The target was a bacterial ammonia monooxygenase.

Target sequence: MTRLLSAVLADYGPGMVAFWCPGCQSNHPIRVGPEGHGASWGYNGNPDKPTFTPSVLIRTGHHIPSQAGKRCWCDANRERVEQGKEPHHFTCDVCHSFVTDGRIQFLSDCTHALAGQTVDLPEWPK

Starting minibinder sequence: EKRYRYKLAEHVYIEYWQEEGTNIWVVVLEYVNKKGELELEIFTFRQEGKRFILIKYMHTIRKW

Co-folded model of the target and the binder:
Amino acid sequence: MTRLLSAVLADYGPGMVAFWCPGCQSNHPIRVGPEGHGASWGYNGNPDKPTFTPSVLIRTGHHIPSQAGKRCWCDANRERVEQGKEPHHFTCDVCHSFVTDGRIQFLSDCTHALAGQTVDLPEWPK
Amino acid sequence: EKRYRYKLAEHVYIEYWQEEGTNIWVVVLEYVNKKGELELEIFTFRQEGKRFILIKYMHTIRKW
């Protein structure tokens, strides 16, 4: 059910849209409505150059506060590598960004290679 | 595709659906935390018979 609203923004069902994050190499769904729905991000309504306010923060694994200090993907992946196995696909990550007028500014606490950089939102991969 | 959405508590919702033409199911748990931040926990499952295999998890926060 992925229908593009623009080259950079997909329809993600009623009251939700998604952009492709070049840092995470994954979609990031955003709640933007409908009217009368609970809380949502601010959205400028421009799918060609979207703005989402105030910011988008993604945490997985031990970066989730309720999981801090508990066994996480880092532990599981280390154990597998010690056994000569491939690590799991899941990892412990942070992606914190501001999306303004079709550009994504990654904060320095991101765990991916684009930390601290600002780039244009990419077109959705085919 | 048919989407199911339920209010579980004040400021807590669950929404889920099967992606059209696939064996993929998405579950969104949506709530506002004590700091007033909107959180989405998004679970993606692949259905294999009677089993559901988690293939993706994302925890997204509207942060000030």

All structures and effects on binding described here were computed, and none was tested by experiment.

The first mutant, Arg3Lys, was predicted to destabilize the complex relative to the starting binder, which remained the baseline. Arg3, in the binder's N-terminal loop, had hydrogen-bonded to the backbone of target Tyr12 and rested against target Gly13 and Pro14. With lysine, the binder could not be placed reliably. Both side chains are positive, so arginine's reach and flat guanidinium group probably mattered more than charge alone.

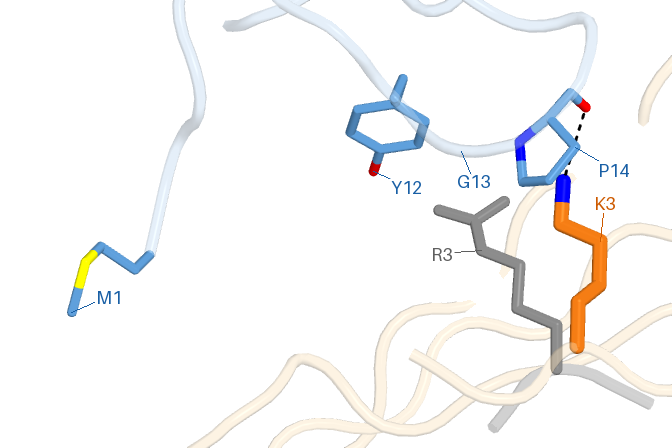
Arg3Lys, with the old side chain in gray, the new one in orange, and target Met1, Tyr12, Gly13 and Pro14 in blue. In every panel, a dashed line is a polar contact in that particular model; the text goes by what most predictions agree on, which may be fewer bonds.

Glu1Phe + Glu30Phe + Leu38Ala + Lys63Glu was also predicted to be destabilizing, and its binding geometry was uncertain. In the baseline, binder Glu30 formed a salt bridge with target Arg31, while binder Leu38 nestled among target Arg31, Ala39, Ser40 and Trp41. Binder Lys63 lay along target Ser55 and Leu57, and binder Glu1 had no lasting partner. Removing the acid or shortening the leucine could have been costly, but their effects could not be separated.

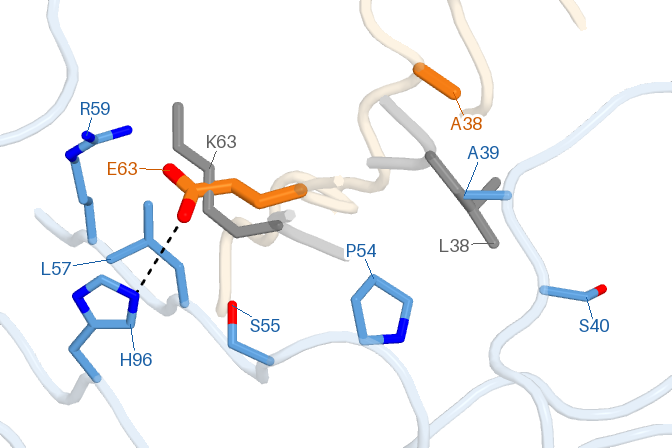
Lys63Glu and Leu38Ala, shown with target Ala39, Ser40, Ser55, Leu57 and Arg59.

Thr60Ile + Trp64Thr was predicted to stabilize the complex and became the baseline. On the binder's fifth strand, Ile60 kept threonine's contacts with target Trp41 and Ile58 and also reached target Pro29. Isoleucine is branched like threonine but larger and nonpolar, which seemed to suit these hydrophobic neighbors. At the binder's tip, Thr64 only grazed target Pro54, where tryptophan had packed. The contacts pointed toward Ile60, though neither substitution was tried alone.

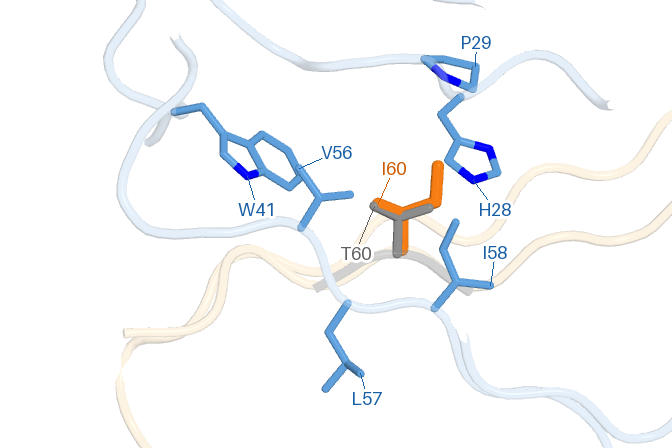
Thr60Ile among target Pro29, Trp41, Val56 and Ile58.

On the second strand, Tyr13Trp had a destabilizing effect in the prediction. The tyrosine had leaned on target His37, whereas the tryptophan met target Gly38. Farther away, binder His59 gained a contact with target Ile64. The larger ring may have given up a useful histidine surface for a glycine with little to offer.

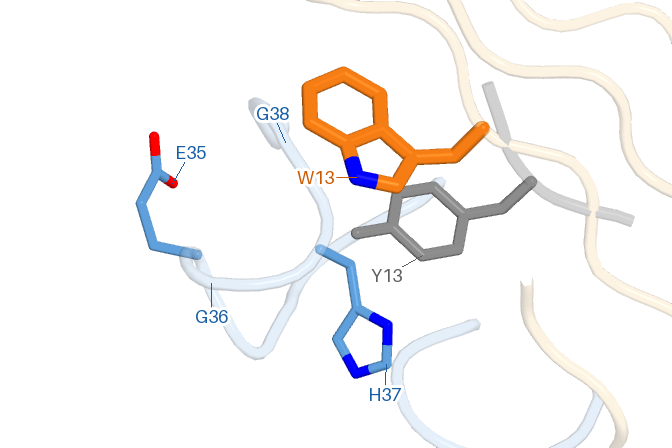
Tyr13Trp beside the target loop from Glu35 to Gly38.

Ile60Lys was predicted to destabilize the complex severely. No dependable bound arrangement emerged, so the lysine's contacts were unknown. The isoleucine had sat against target Pro29, Trp41 and Ile58, and burying a charge among these nonpolar groups would probably mean stripping away its water with little compensation.

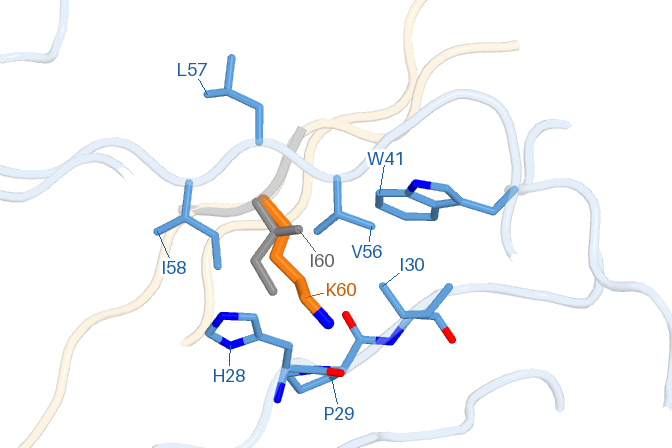
Ile60Lys overlaid on the baseline's pose, with target Pro29, Ile30, Trp41 and Ile58.

A more stable complex was predicted for Val28Ile, which was carried forward. Valine on the binder's third strand had made no consistent contact, but isoleucine, one carbon larger, reached target Met16. Binder Leu38 also picked up target His37, while binder Lys63 lost its hydrogen bonding to target Ser55. The added packing apparently outweighed that loss.

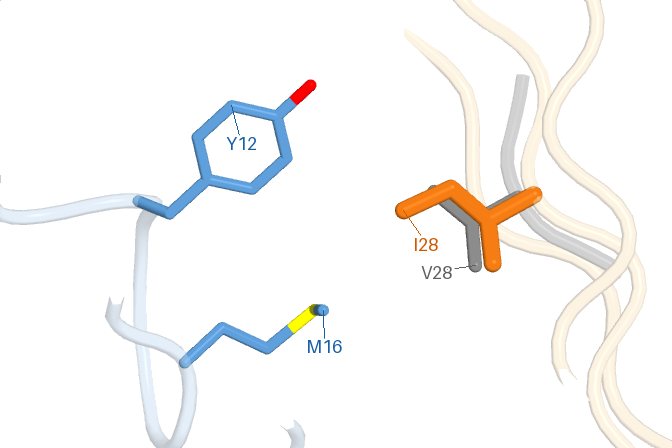
Val28Ile with target Tyr12 and Met16.

The loop substitution Glu19Leu was expected to destabilize the complex. Glutamate had only brushed target Met1, and leucine settled against target Tyr12. Elsewhere, however, binder Tyr13 lost target Gly36, and binder Glu30 and Leu38 both lost target His37. The new hydrophobic contact may have come at the expense of the fit along that target loop.

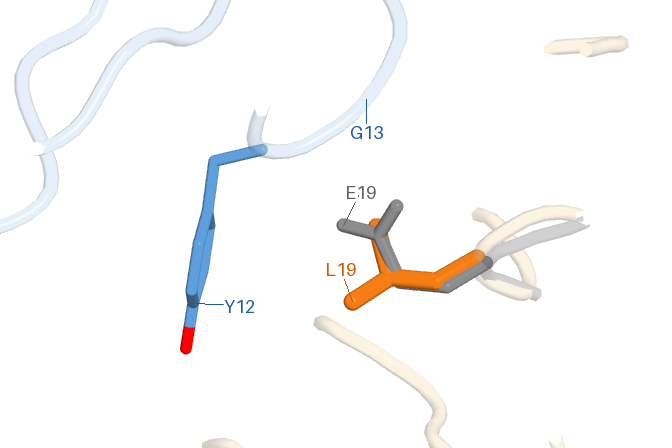
Glu19Leu near target Tyr12 and Gly13, with the previous binder overlaid on the new pose.

Arg3Val lowered the predicted stability of the complex. Valine still touched target Pro14, but its side chain could not replace arginine's hydrogen bond to the backbone of target Tyr12. Binder Arg5 and Tyr13 also slipped away from target Glu35 and Gly36, respectively, although binder Lys63 regained its bonding to target Ser55. Packing alone seemed insufficient at position 3.

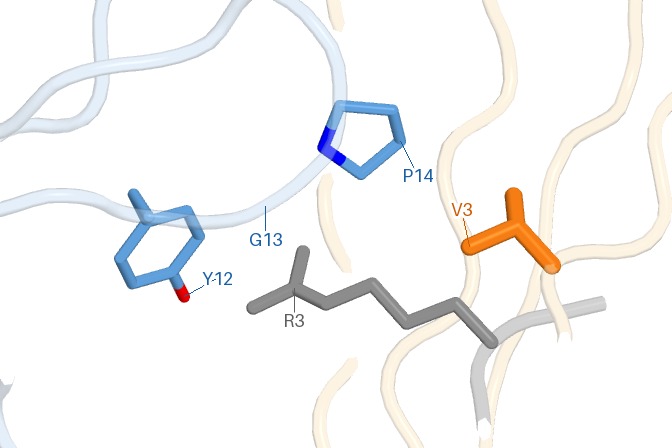
Arg3Val next to target Tyr12, Gly13 and Pro14.

His11Gln + Ile55Ser + Lys56Phe + Lys63His left predicted stability essentially unchanged, so the baseline stood. Binder Gln11 made fuller contact with target His37, and binder Ser55 preserved a backbone hydrogen bond to target His89. Binder Phe56 replaced a hydrogen bond to target Ser26 with packing. Binder His63 restored bonding to target Ser55 and removed a positive charge near target Arg59, while binder Met58 lost target Pro29. Gains and losses may have canceled.

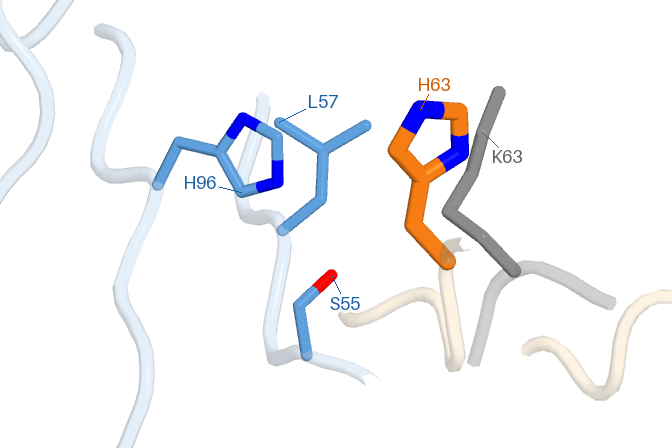
Lys63His with target Ser55, Leu57 and His96.

For Arg3Ser + Arg5Leu + Ile55Gln + Met58Tyr, the prediction was strong destabilization, with no trustworthy placement of the binder. The mutant removed the arginine that bonded to target Tyr12 and the one that lay against target Glu35. It also changed the residue whose backbone bonded to target His89, and put a rigid ring where methionine had met target Pro29. Any of these could have contributed.

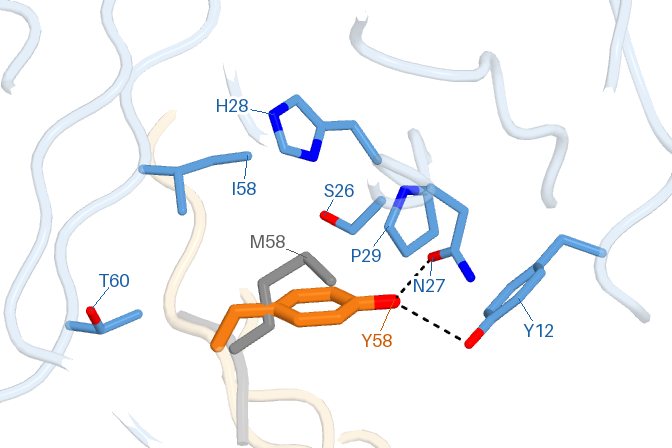
Met58Tyr with target Asn27, His28, Pro29, Ile58 and Thr60.

Tyr13Phe + Lys56Gln + Ile61Met + Arg62Ala was computed to stabilize the complex, and all four substitutions entered the baseline. Binder Phe13 kept target His37 but released target Gly36, and binder Gln56 exchanged a hydrogen bond to target Ser26 for a glancing contact with target Phe90. Binder Met61 retained both backbone pairing and packing with target Leu57. Binder Ala62 still touched target Trp41 and Pro54, leaving target Ser40 to binder Leu38, and binder Lys63 bonded to target Ser55 again. Trimming position 62 may have helped the strand settle, but no mutant isolated that change.

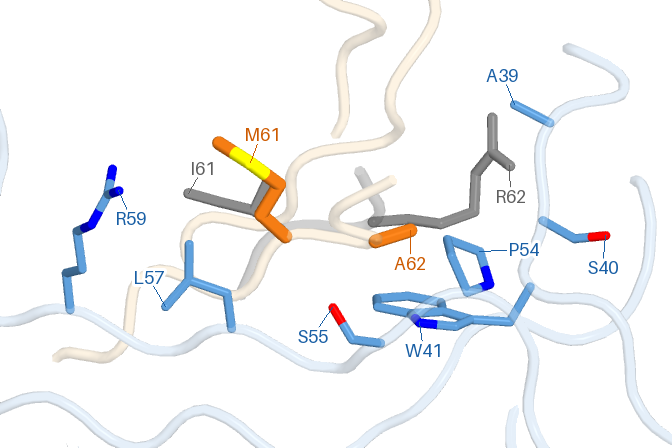
Ile61Met and Arg62Ala alongside target Ser40, Trp41, Pro54, Ser55 and Leu57.

Gln18Arg + Met58Gln + Met61Ile + Lys63Val was predicted to be roughly neutral and was not kept. Binder position 18 had no persistent contact either way, while binder Gln58 traded packing on target Pro29 for hydrogen bonds to target Asn27 and His28. Binder Ile61 and Val63 maintained the pairing with target Leu57 and Ser55. Those bonds ran between backbones, which probably explained why different side chains could support them.

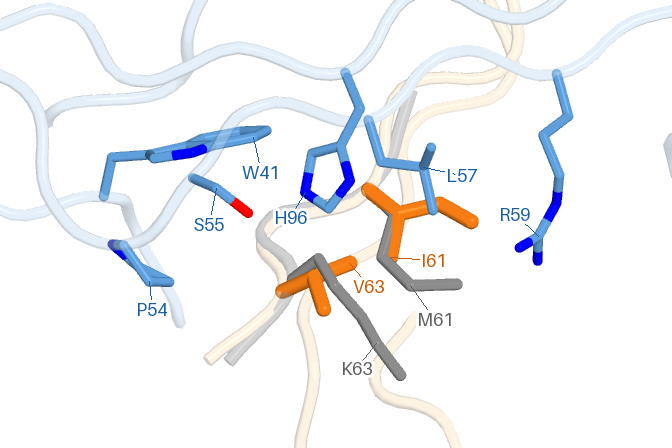
Lys63Val and Met61Ile with target Ser55, Leu57, Arg59 and His96.

A large drop in predicted stability followed Glu15Ala + Leu38Phe + Gln56Lys + Lys63Leu. Alanine on the binder's second strand erased the salt bridge to target Arg31. On the fourth strand, Phe38 kept target Ala39 and Trp41 but lost target Arg31 and Ser40. Binder Lys56 made only faint contacts, and binder Leu63 preserved those of the lysine. Reduced engagement of target Arg31 was a plausible cause, though the substitutions were judged only together.

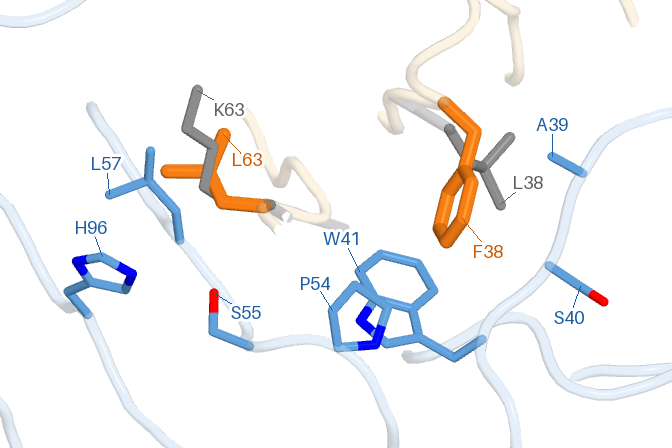
Leu38Phe and Lys63Leu with target Ala39, Ser40, Trp41, Ser55 and Leu57.

Met58Ser, on the fifth strand, was predicted to stabilize the complex and joined the baseline. Serine gave up methionine's packing against target Pro29 and only skimmed target Arg59, Thr60 and Ile64. Next door, binder Tyr57 gained a contact with target Gln67. A smaller residue may have let this stretch sit more comfortably, but serine's own contacts did not explain the gain.

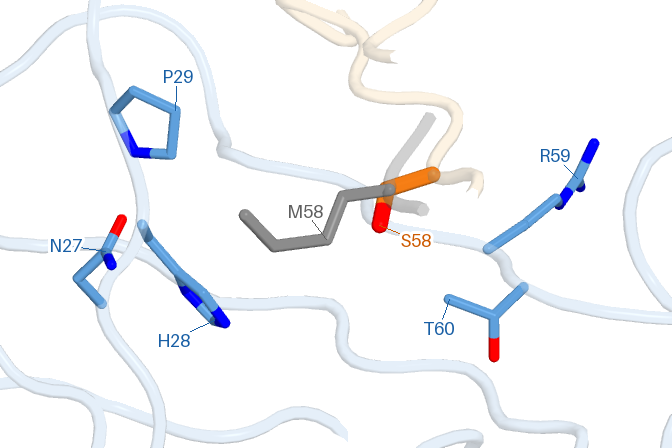
Met58Ser with target Asn27, His28, Pro29, Arg59 and Thr60.

Ala62Leu sharply destabilized the modeled complex. Leucine touched target Trp41 and Pro54 just as alanine had, but binder Leu38 lost target Ser40 and binder Thr64 lost target Pro54. The branched side chain may have wedged its neighbors away. Size alone was an unlikely explanation, since the longer, more flexible arginine had been accommodated here earlier.

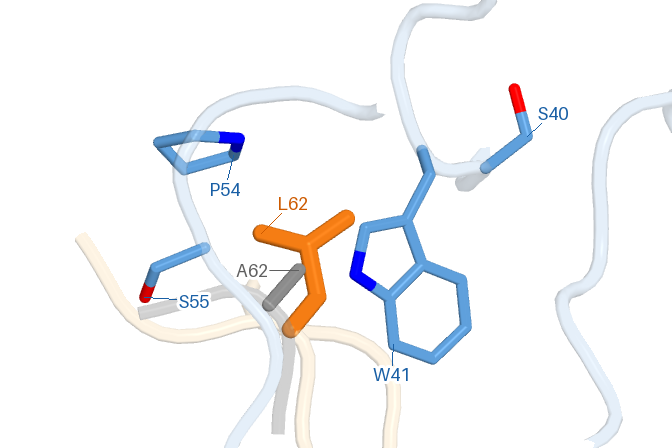
Ala62Leu beside target Ser40, Trp41, Pro54 and Ser55.

With Ile42Gln, on the fourth strand, the complex was predicted to be less stable. Isoleucine had made only light contact with target Pro29, whereas glutamine packed against it and hydrogen-bonded to target Asn27. Other contacts appeared elsewhere, although binder Tyr57 lost target Gln67. The contacts did not readily account for the result; the cost of partly burying a polar amide was one possibility.

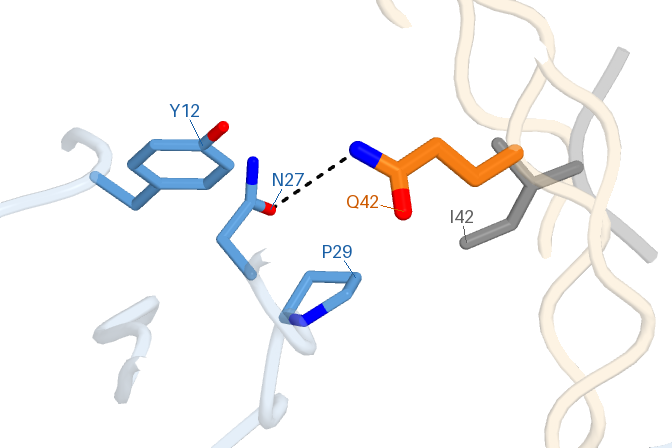
Ile42Gln with target Tyr12, Asn27 and Pro29.

Arg3Tyr + Arg5Leu was expected to destabilize the complex as well. Binder Tyr3 stayed against target Pro14 but lost target Gly13 and the hydrogen bond to target Tyr12. On the first strand, Leu5 removed a positive charge near target Arg31 without finding a partner of its own. Neither that relief nor a hydrogen bond from binder Glu30 to target His37 appeared to compensate, in keeping with the other replacements of Arg3.

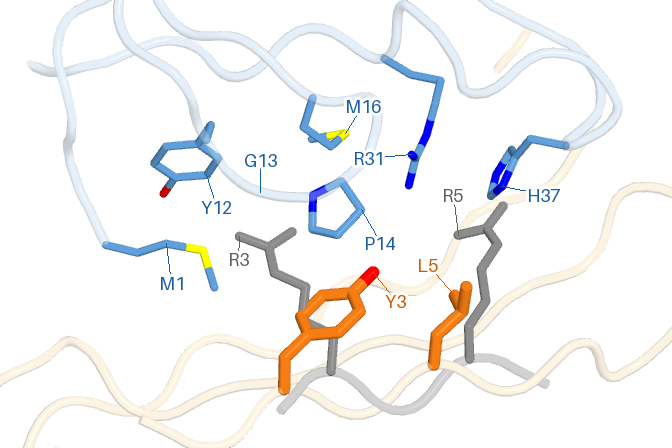
Arg3Tyr and Arg5Leu with target Tyr12, Gly13, Pro14, Arg31 and His37.

Glu30Arg was predicted to destabilize the complex greatly. The new arginine on the third strand lay against target Arg31, putting like charges together where there had been a salt bridge. Binder Glu15 lost its own bridge to that residue too. The charge reversal probably disrupted the whole arrangement around the target's arginine.

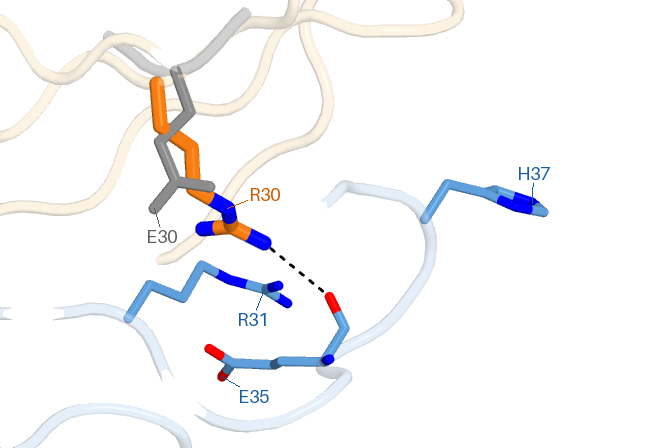
Glu30Arg with target Arg31, Glu35 and His37.

The best design overall was the baseline established by Met58Ser, carrying Tyr13Phe + Val28Ile + Lys56Gln + Met58Ser + Thr60Ile + Ile61Met + Arg62Ala + Trp64Thr. It was predicted to form a far more stable complex than the starting binder, and its interface was modeled with confidence.

Final sequence: EKRYRYKLAEHVFIEYWQEEGTNIWVVILEYVNKKGELELEIFTFRQEGKRFILIQYSHIMAKT

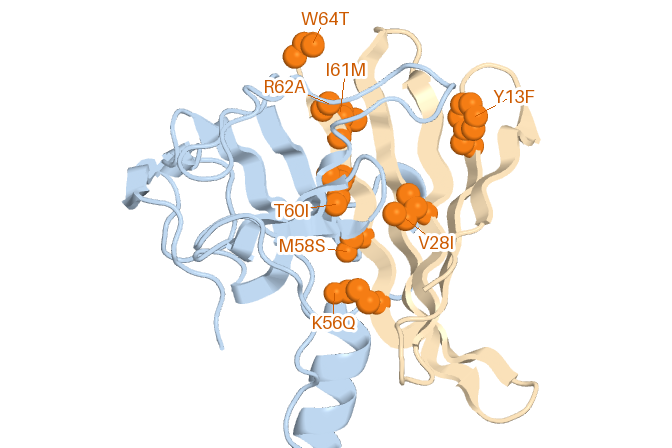
The final complex, with the target in pale blue, the binder in pale orange and side chains that differ from the start as orange spheres.

Against this target, the predictions favored a binder strand that paired its backbone at positions 59, 61 and 63 with target Arg59, Leu57 and Ser55. That pairing survived several side chains at 61 and 63, but nearby positions were more selective. The best models had a hydrophobic isoleucine at 60 facing target Pro29, Trp41 and Ile58, a compact alanine at 62, and serine in preference to methionine at 58.

Beyond that strand, the predictions favored acidic binder residues at 15 and 30 around target Arg31, and arginine at 3 to reach the backbone of target Tyr12. Packing completed the interface, with binder Ile28 on target Met16, binder Phe13 on target His37, binder Trp17 on target Tyr12, and binder Leu38 and Leu40 on target Trp41. The changes to avoid, by the same predictions, were a positive charge at binder position 30 or 60 and leucine at 62, followed by replacement of Arg3, tryptophan at 13, leucine at 19 and glutamine at 42.